# Redesigning a nanobody against a SapC family protein, one trial at a time

Our target is a SapC family protein from Colwelliaceae, and the stretch shown may be one domain of it: MNIIPLSKHEHREYKVTSNTSFMHKRQFCEVNFSELRHAASNFPIFFIKDEATGQFCSVALFGLSADQNLFSHQDRWRAHYLPNASSEFPLYLLETADNSGKLSVFIDVDSQFVSTEEGQSLFELEGMNSEYLEQTLAQLRHNFEDEVATKEFLLVLLEKNLIKPWQVTLHFKDEKTHNIKGLYTIDELAFEQLSNNDIVELHQKDYLVAISAIIIAKEQMLSLVEIYNEQEDNAIIKINTCYK

The binder is a nanobody, and this is the starting design: QVQLVESGGGSVQAGGSLRLSCAASGKTSSIGAMGWFRQAPGKEREGVAALLTYNRITYYADSVKGRFTVSLDNAKNTVYLQMNSLKPEDTALYYCAAETGYYRVVLNELTMDYWGQGTQVTVSA

Modelled complex:
């Protein structure tokens, strides 16, 4: 992955192949607010925290350890839903370094989907954006708006004290253990104790479905363990959860 | 396939300065973020500072803001941590880490794919 600013001068002849692919060894990926209902039907959903900003993001969990993706097998995605951030696409809408808050388009020049030979041209001969690039930019902008909506959702959860640490210990047949740490979840007790005004606010914002989906999606940990045990002789025989 | 080698650790008096270096080798073009983590005796490993390679935006833990500076020499594939105004509580084993993907959460242990072996920093009272 080599992400650099898209330039009509440097990348005039670049093309992007239209193909569906996904990241094979990612233990998790970020999921946006609009995806939560679909992701929760396939994966456990948790939060992770940026230690610099104190801000959270929501993630779908694909593996029980680093570099494990139990849903990726022989170049096939084994779940019904493929999260947007798990799909490989070589163009990005990202913040520039000049502190203006400006967004610019970046390209991964190392992507298997980028070449000068095959695919959809990014630029017309005269340097104008192609129709493909204009459609791609519109989609990238829509995805950015969903990222903003996700940040707003998580900020409300944080402000209402609805986020708490969550840890799981896996117990293996050989009596070894493995701890999964650094995850956060919905504080269900705090959620149950919300005021009537808070519940109405969450309902009016369409947040109640998302919160409930995340709570229920913790049971998808059992799905991960089942997939793991299909592949491994040293089976997981017990899961213990712990709050810290 | 990225390899990270730290250097520059050592002992210093409180109020002093150290500069840590982390040289990256292998498929370094795949690195999207680089950062520094530390582990004090008896404590969990914690984030210190990180930097996005594509735009050089930097991130710092509150405990080090204004005292530490992370930077990247792209020609040498080397990230630096300049540590000024050191305190005894900065004593720890410091790790370099690199991320090959892109995550919106930058300073987080779980998003890091490659780790160095660590370099000791000791700050005397």
């Amino acid at each position: 992955m080599n992400i650099i600013p898209l330039s009509k001068h440097e990348h005039r002849e670049y093309k992007v192949t239209s193909n569906t692919s996904f990241m094979h060894k990612r233990q998790f990926c970020e999921v946006n607010f609009s995806e939560l209902r679909h992701a929760a039907s396939n994966f456990p959903i948790f939060f992770i925290k940026d230690e610099a900003t104190g801000q959270f993001c929501s993630v779908a969990l694909f593996g029980l350890s680093a570099d494990q993706n139990l849903f990726s097998h022989q170049d096939r995605w084994r779940a019904h839903y493929l999260p947007n951030a798990s799909s490989e696409f070589p163009l990005y809408l990202l913040e520039t370094a000049d502190n203006s808050g400006k967004l610019s388009v970046f390209i991964d020049v190392d992507s298997q989907f980028v070449s000068t030979e095959e695919g959809q041209s990014l630029f017309e001969l005269e340097g104008m954006n192609s129709e493909y690039l204009e459609q791609t930019l519109a989609q990238l902008r829509h995805n950015f708006e969903d990222e903003v909506a996700t940040k707003e959702f998580l900020l409300v959860l944080l402000e209402k004290n609805l986020i708490k640490p969550w840890q799981v210990t896996l117990h293996f047949k050989d009596e070894k253990t493995h701890n999964i740490k650094g995850l956060y979840t919905i504080d269900e007790l705090a959620f149950e104790q919300l005021s009537n005004n808070d519940i109405v606010e969450l309902h009016q914002k369409d947040y109640l479905v998302a919160i409930s989906a995340i709570i229920i999606a913790k049971e998808q940990m059992l799905s991960l363990v089942e997939i793991y045990n299909e592949q491994e002789d040293n089976a997981i025989i017990k899961i213990n959860t712990c709050y810290k | 396939q990225v390899q990270l080698v730290e250097s520059g650790g050592g002992s210093v008096q409180a109020g002093g300065s150290l500069r840590l270096s982390c040289a990256a080798s292998g498929k370094t073009s795949s690195i999207g973020a680089m950062g520094w983590f530390r582990q004090a005796p008896g404590k969990e490993r914690e984030g210190v500072a990180a930097l996005l390679t594509y735009n050089r935006i930097t991130y710092y833990a509150d405990s080090v803001k204004g005292r530490f500076t992370v930077s990247l020499d792209n020609a040498k594939n080397t990230v630096y941590l300049q540590m000024n105004s050191l305190k005894p509580e900065d004593t720890a084993l410091y790790y370099c880490a690199a991320e090959t993907g892109y995550y919106r959460v930058v300073l987080n242990e779980l998003t890091m794919d490659y780790w160095g072996q660590g370099t000791q920093v000791t700050v005397s009272a």

Every structure and every binding effect here is a computed estimate, not a measurement, and would need experiments to confirm it. Numbers simply count along each chain as shown.

Trial 1. We begin in CDR3, the nanobody's longest binding loop, with R104W. In the starting design, Arg104 packs against the target's Glu30 and Glu147, forms a salt bridge with Glu147, and makes a hydrogen bond to Glu30 through its backbone. Trp is large and aromatic but carries no charge. The mutation is predicted to be badly damaging, so the starting design remains the best design so far. The model finds no placement it trusts, so there are no new contacts to read. A likely reason is the lost positive charge, which suited an acidic patch of the target.

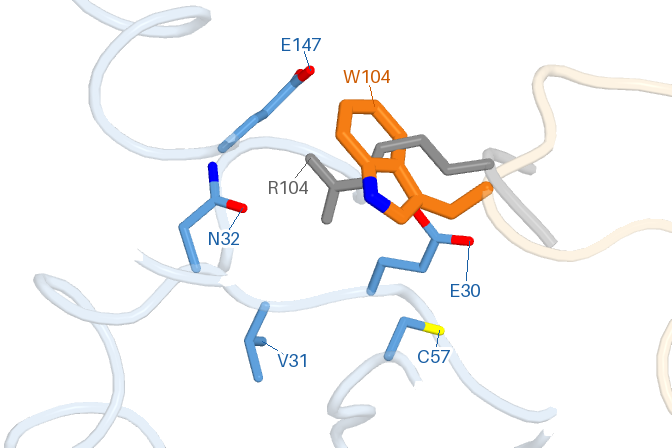
R104W, with the variant laid onto the earlier design's pose: old side chain gray, new one orange, and target residues, including Glu30 and Glu147, blue. These views use one predicted model apiece and draw its polar contacts as dashes; the discussion ignores those that don't recur across predictions.

Trial 2. Two positions earlier in the same loop, the mutation is Y102Q. Tyr102 rests its ring against the target's Leu94. Gln is polar and flexible, with no ring. This one is expected to hurt, and by a large margin; the best design so far is unchanged. Again the predicted complex is too uncertain to show what Gln102 touches. Probably the aromatic surface matters here, since Gln offers a greasy neighbor like Leu94 much less to pack against.

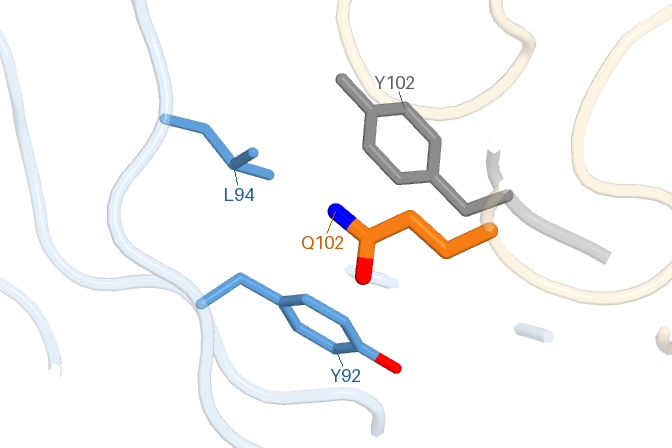
Y102Q beside the target's Tyr92 and Leu94.

Trial 3. Next comes Y103F, a small change that removes one hydroxyl group and keeps the ring. Tyr103 packs on the target's Arg26, Phe28 and Glu30, and its side chain hydrogen-bonds to Arg26 and to the backbone of Phe28. Despite the modest chemistry, the predicted effect is severely damaging, and Tyr103 stays. No dependable pose comes back, so the new contacts are unknown. Phe cannot make the hydroxyl's hydrogen bonds, which may explain part of the loss, though its size is surprising for so small an edit.

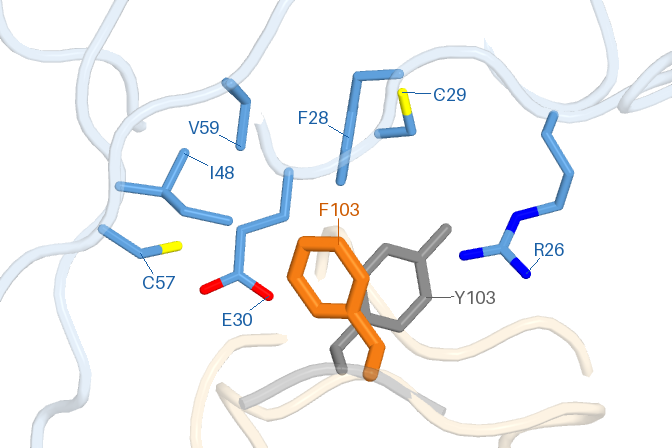
Y103F near target residues including Arg26, Phe28 and Glu30.

Trial 4. Further along CDR3 we try L110N. Leu110 packs on the target's Phe28 and Gly182. Asn is a little smaller than Leu and polar rather than greasy. The computed result is a large loss, and the best design so far keeps Leu110. The model cannot place this variant with confidence. The plainest inference is that a polar side chain is a poor partner for Phe28.

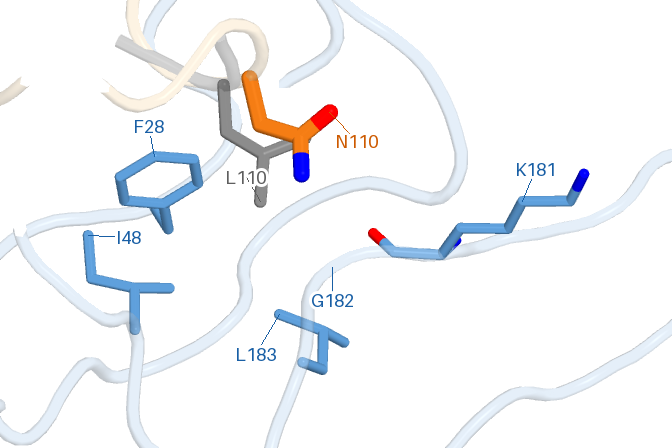
L110N, laid onto the earlier design's pose, near target residues including Phe28 and Gly182.

Trial 5. Now two mutations together in CDR2: Y54L and I57T. Tyr54 packs on the target's Ile3, Leu94 and Phe106, while Ile57 makes only marginal contact with Glu95 and Thr96. The pair is predicted to be strongly damaging, and neither mutation is kept. With no reliable pose, we cannot see what the new residues do. Replacing Tyr54 gives up a ring that covers three greasy target residues, so it is a reasonable suspect, but the trial does not separate the two changes.

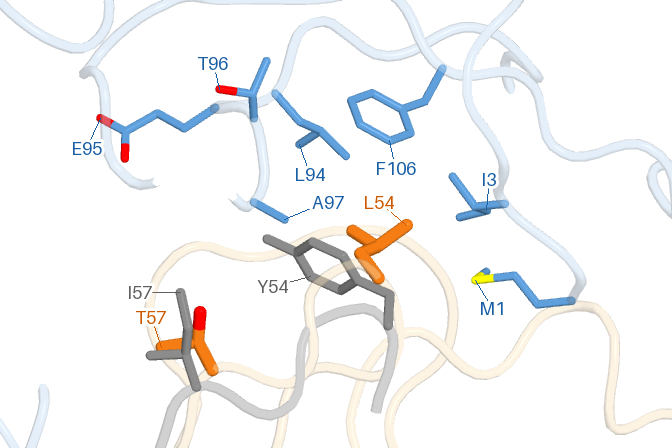
Y54L and I57T, with target residues including Ile3, Leu94, Glu95 and Phe106.

Trial 6. Back in CDR3, the mutations are V105H and L110W. Val105 packs on the target's Ile48, Asp50 and Cys57, and its backbone hydrogen-bonds to Glu30. Leu110, as before, sits on Phe28 and Gly182. Together the changes are expected to hurt a great deal, and the best design so far stands. The modelled complex is not trustworthy enough to give new contacts. Both replacements are bulkier than the originals, so crowding is possible, but the blame cannot be divided between them.

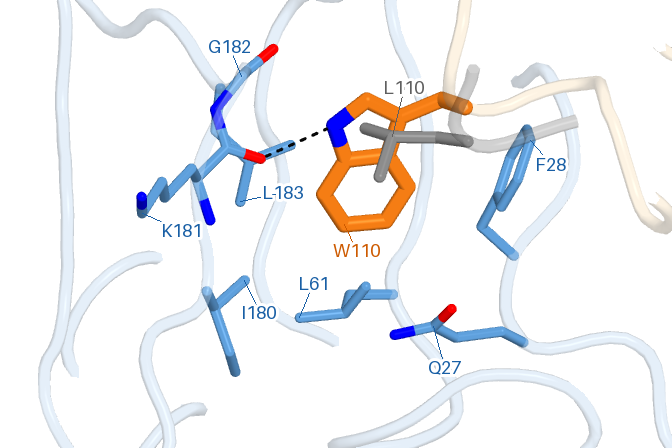
L110W near target residues including Phe28, Lys181 and Gly182.

Trial 7. V105H returns, this time alongside Y103R. The residues replaced are Tyr103, with its packing and hydrogen bonds around Arg26, Phe28 and Glu30, and Val105, with its contacts to Ile48, Asp50 and Cys57. The pair is predicted to be damaging, plainly though less drastically than the trials before it, and is set aside. Here there is a pose to read. Arg103 forms a salt bridge with the target's Glu30, while His105 lies only loosely near Asp50, Gln55 and Lys151. Elsewhere, the binder's Thr53 gains packing on Met1 and Tyr102 on Ile3 and Tyr92, but Tyr59 loses Ala52 and Arg104 loses its contacts with Glu30. One new salt bridge apparently does not repay the packing given up.

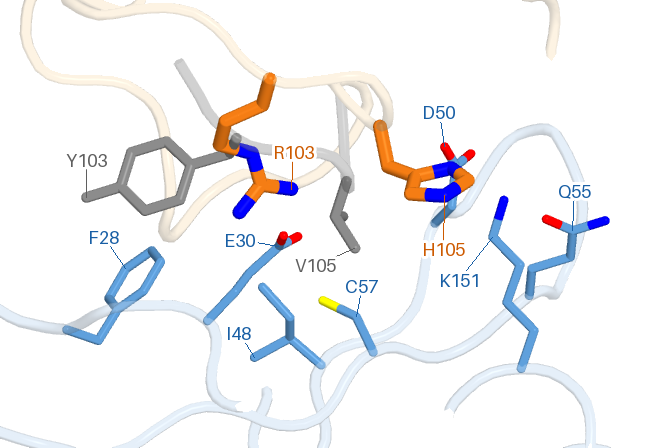
Y103R and V105H, with target residues including Phe28, Glu30, Ile48 and Asp50.

Trial 8. This trial combines Y59N in CDR2 with L110I in CDR3. Tyr59 packs on the target's Ala52; Leu110 covers Phe28 and Gly182. Ile is as greasy as Leu but branches differently, whereas Asn is much smaller than Tyr and has no ring. The combination is predicted to be heavily damaging, and both original residues remain. No firm pose emerges, so the contacts cannot say which mutation is responsible.

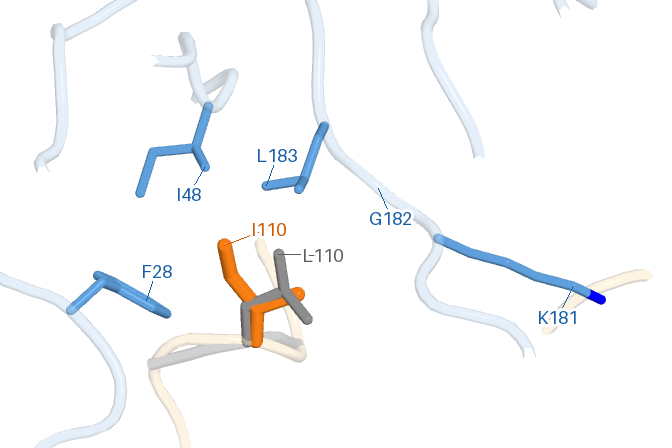
L110I, laid onto the earlier design's pose, near target residues including Phe28 and Gly182.

Trial 9. A single mutation in CDR3: N108D. The side chain of Asn108 hydrogen-bonds to the backbone of the target's Lys49. Asp has nearly the same size and shape but carries a negative charge. Even so, the expected harm is large, and Asn108 is retained. The prediction gives no settled position for Asp108. Because size barely changes, the added charge is the likely culprit; Lys49 is followed in the target by two acidic residues, Asp50 and Glu51.

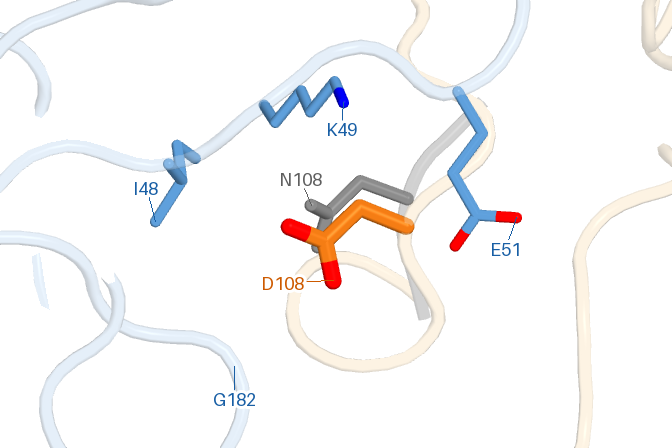
N108D, laid onto the earlier design's pose, near target residues including Lys49 and Glu51.

Trial 10. Two CDR3 mutations again: Y102F and L110K. Tyr102 packs on the target's Leu94, and Phe would keep that ring. Leu110 packs on Phe28 and Gly182, and Lys would put a long, charged chain there. The outcome is a large predicted loss, so the best design so far does not move. The pose is too uncertain to interpret. A positive charge beside Phe28, with the target's Lys181 close by in sequence, looks unfavorable, but Y102F is not cleared by this trial.

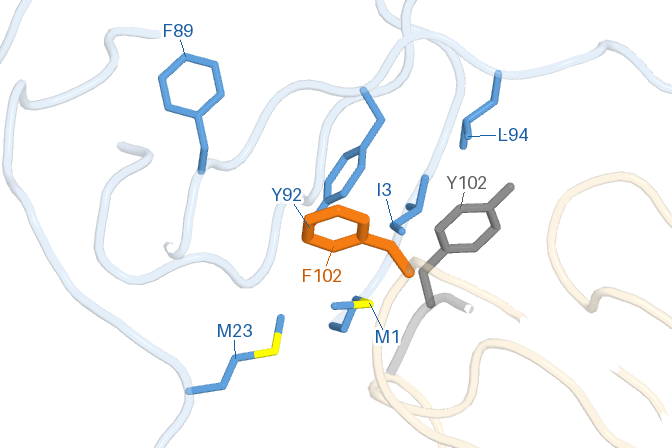
Y102F, laid onto the earlier design's pose, near target residues including Ile3, Tyr92 and Leu94.

Trial 11. We return to CDR2 for I57R, alone. Ile57 only grazes the target's Glu95 and Thr96. Arg is longer and positively charged. This mutation is predicted to be advantageous, and Arg57 is carried forward into a new best design so far. In the model, Arg57 forms a salt bridge with the target's Glu95 and a hydrogen bond to Asn99. The reason is probably simple: a greasy residue was idling beside an acidic one, and a positive charge gives it a partner.

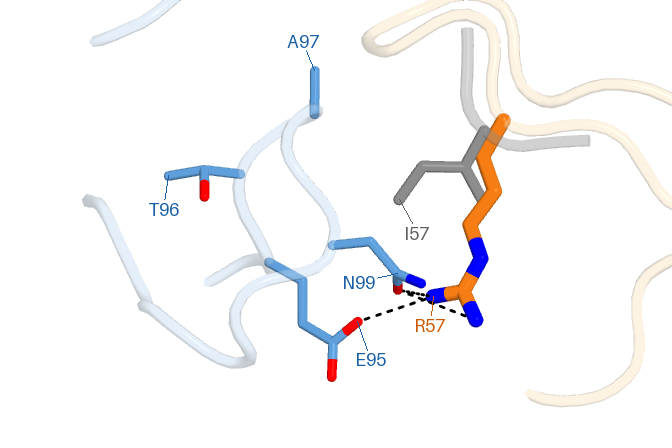
I57R near the target's Glu95, Thr96, Ala97 and Asn99.

Trial 12. With Arg57 in place, the mutations are L107R and L110F, both in CDR3. Leu107 packs on the target's Glu51 and Ala52, and its backbone hydrogen-bonds to Asp50 and Glu51. Leu110 still covers Phe28 and Gly182. Arg brings charge near acidic residues; Phe brings a ring. The pair is expected to hurt badly, and both leucines stay. There is no confident model of the variant, so the contacts do not explain the result or tell the two mutations apart.

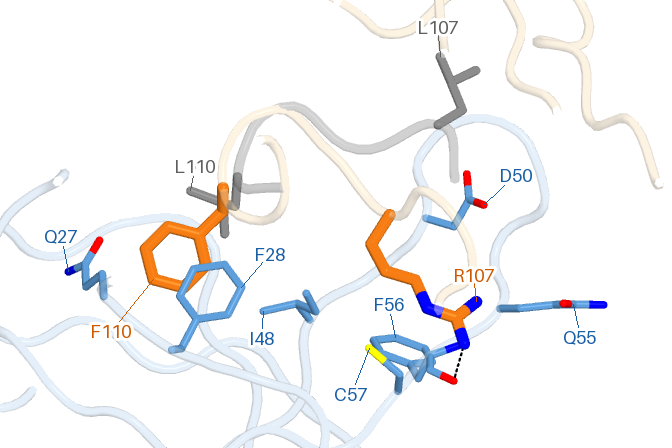
L107R and L110F, with target residues including Phe28, Ile48 and Asp50.

Trial 13. R104W comes up once more, now in a binder that has Arg57. Arg104 still packs on the target's Glu30 and Glu147, still pairs with Glu147, and still holds Glu30 through its backbone. The prediction is again severe damage, and Arg104 remains. As in the first trial, Trp104 gets no reliable placement. The lost charge remains the likely reason, and the salt bridge gained at position 57 evidently does not make up for it.

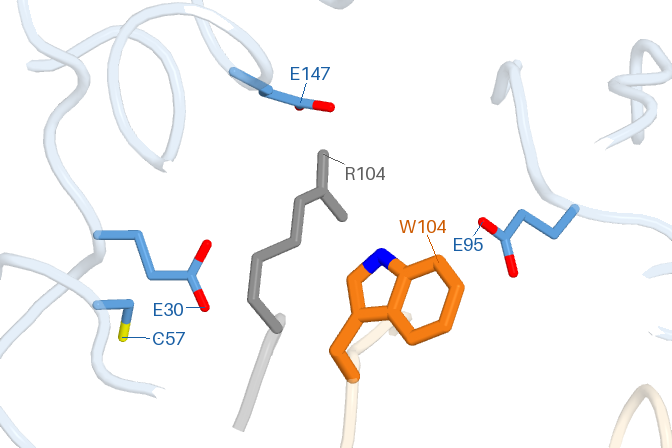
R104W, laid onto the earlier design's pose, near the target's Glu30, Cys57, Glu95 and Glu147.

Trial 14. In CDR1 the mutation is G32Y. Gly32 has no side chain beyond a hydrogen and makes no steady contact with the target. Tyr adds a large ring. It is predicted to be advantageous, so Tyr32 joins Arg57 in the best design so far. The new ring packs on the target's Ile3. A backbone hydrogen bond between the binder's Ser29 and the target's Met1 disappears, but the added aromatic surface seems to be worth more than that bond.

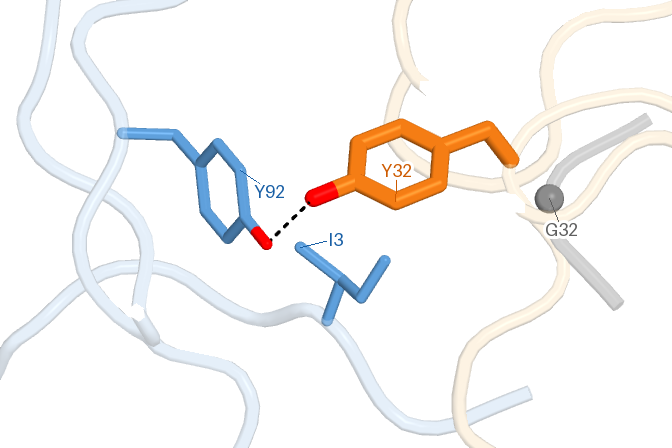
G32Y near the target's Ile3 and Tyr92.

Trial 15. Two mutations follow: Y32F in CDR1 and T53L in CDR2. Tyr32 packs on the target's Ile3, and Thr53 on Met1. Both changes make the binder greasier. The pair is expected to help, and Phe32 and Leu53 are both carried forward. Phe32 now packs on Met1 as well as Ile3, while Leu53 has no steady contact of its own. Leu107 regains a backbone hydrogen bond to Asp50, and Tyr59 loses its packing on Ala52. A greasier ring suits Met1 and Ile3, but the mutations were made together, so the gain cannot be assigned to either.

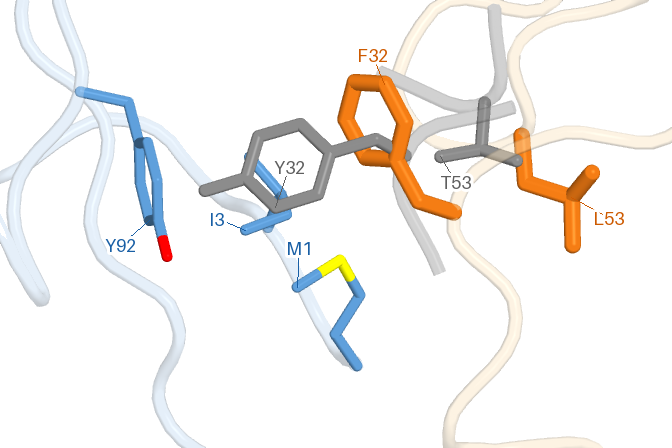
Y32F and T53L near the target's Met1, Ile3 and Tyr92.

Trial 16. The mutations are S29F in CDR1 and T111N in CDR3. Ser29 is only loosely near the target's Met1, Asn2 and Asp110; Thr111 packs on Phe28. The predicted effect is strongly damaging, and neither is adopted. Phe29 ends up with little more than a glancing approach to Glu88, and Asn111 with weak proximity to Arg26 and Ile48. Some packing appears elsewhere, from Leu53 to Met1 and from Tyr59 to the target's Ala52 and Thr53. Against that, Phe32 loses Met1, Tyr103 loses Phe28, and Tyr102 loses a backbone hydrogen bond to Arg26. Neither new side chain finds a good partner, though their separate shares are unknown.

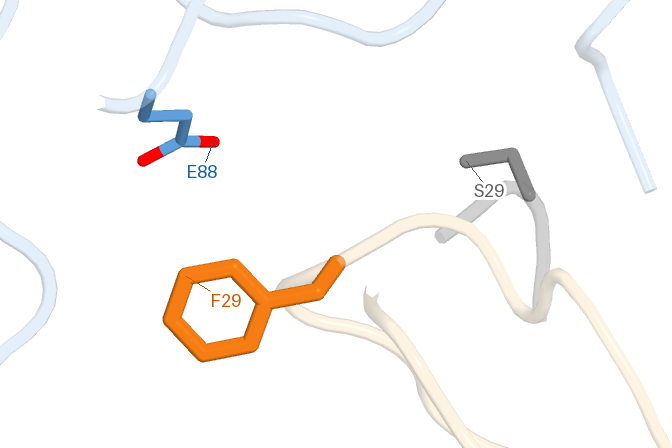
S29F near the target's Glu88, with the old binder laid onto the new pose.

Trial 17. The mutation is L110P, on its own. Leu110 packs on the target's Phe28 and Gly182. Pro is also nonpolar, but its ring ties back to the backbone and makes it rigid. This is predicted to be severely damaging, and Leu110 stays. Pro110 still touches Phe28 and Gly182, yet the whole pose shifts: Tyr103 loses its packing on Arg26, Arg104 its hydrogen bond to Asn32, and Val105 its backbone hydrogen bond to Glu30. Proline's stiffness may disturb the loop, so that neighbors suffer even though the local contact survives.

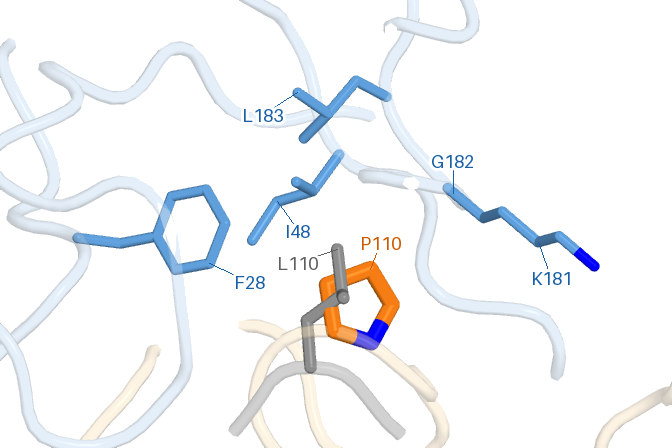
L110P near target residues including Phe28, Lys181 and Gly182.

The best design overall is therefore the one from trial 15, which carries G32F, T53L and I57R relative to the start, and its predicted binding is far better than the starting design's: QVQLVESGGGSVQAGGSLRLSCAASGKTSSIFAMGWFRQAPGKEREGVAALLLYNRRTYYADSVKGRFTVSLDNAKNTVYLQMNSLKPEDTALYYCAAETGYYRVVLNELTMDYWGQGTQVTVSA

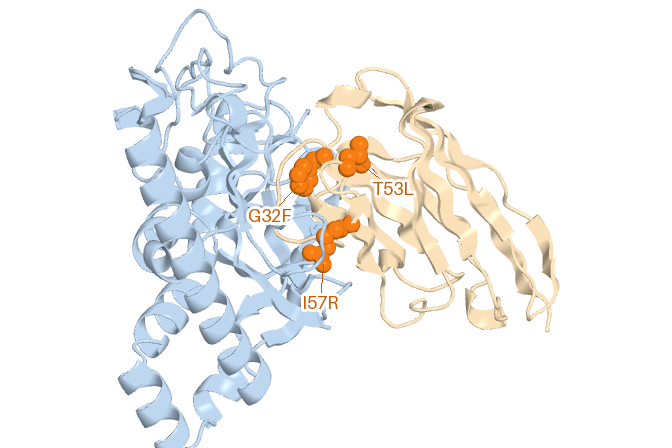
The whole final complex, with the target pale blue, the binder pale orange, and the side chains that differ from the start shown as orange spheres.

What does this target want from a binder? The predictions favor a CDR3 that keeps its original residues. Position 104 wants a positive charge facing Glu30 and Glu147; Trp fails there twice. Position 103 wants Tyr: Phe alone is predicted to hurt, and Arg does no better in company with V105H. Position 102 wants an aromatic ring rather than Gln, while Phe remains unresolved. Position 108 wants the neutral amide of Asn, not the charge of Asp.

Position 110 wants Leu against Phe28 and Gly182. Asn and Pro each fail alone; Ile, Phe, Trp and Lys fail only alongside other mutations, so the case against them is weaker. Val105 and Leu107 also look worth keeping, with the same caution, as do Tyr54 and Tyr59 in CDR2.

The gains come from positions that were doing little. Position 57 favors Arg, which reaches Glu95 and Asn99. Position 32 favors an aromatic ring over Gly, to cover Ile3 and, with Phe, Met1. Leu53 is acceptable in that setting, but its own value is unproven.

So the computed advice is to fill idle positions with side chains that match the target residue nearby: positive beside acidic, greasy beside greasy. Avoid taking charge away from position 104, adding negative charge at 108, or putting polar or rigid residues at 110.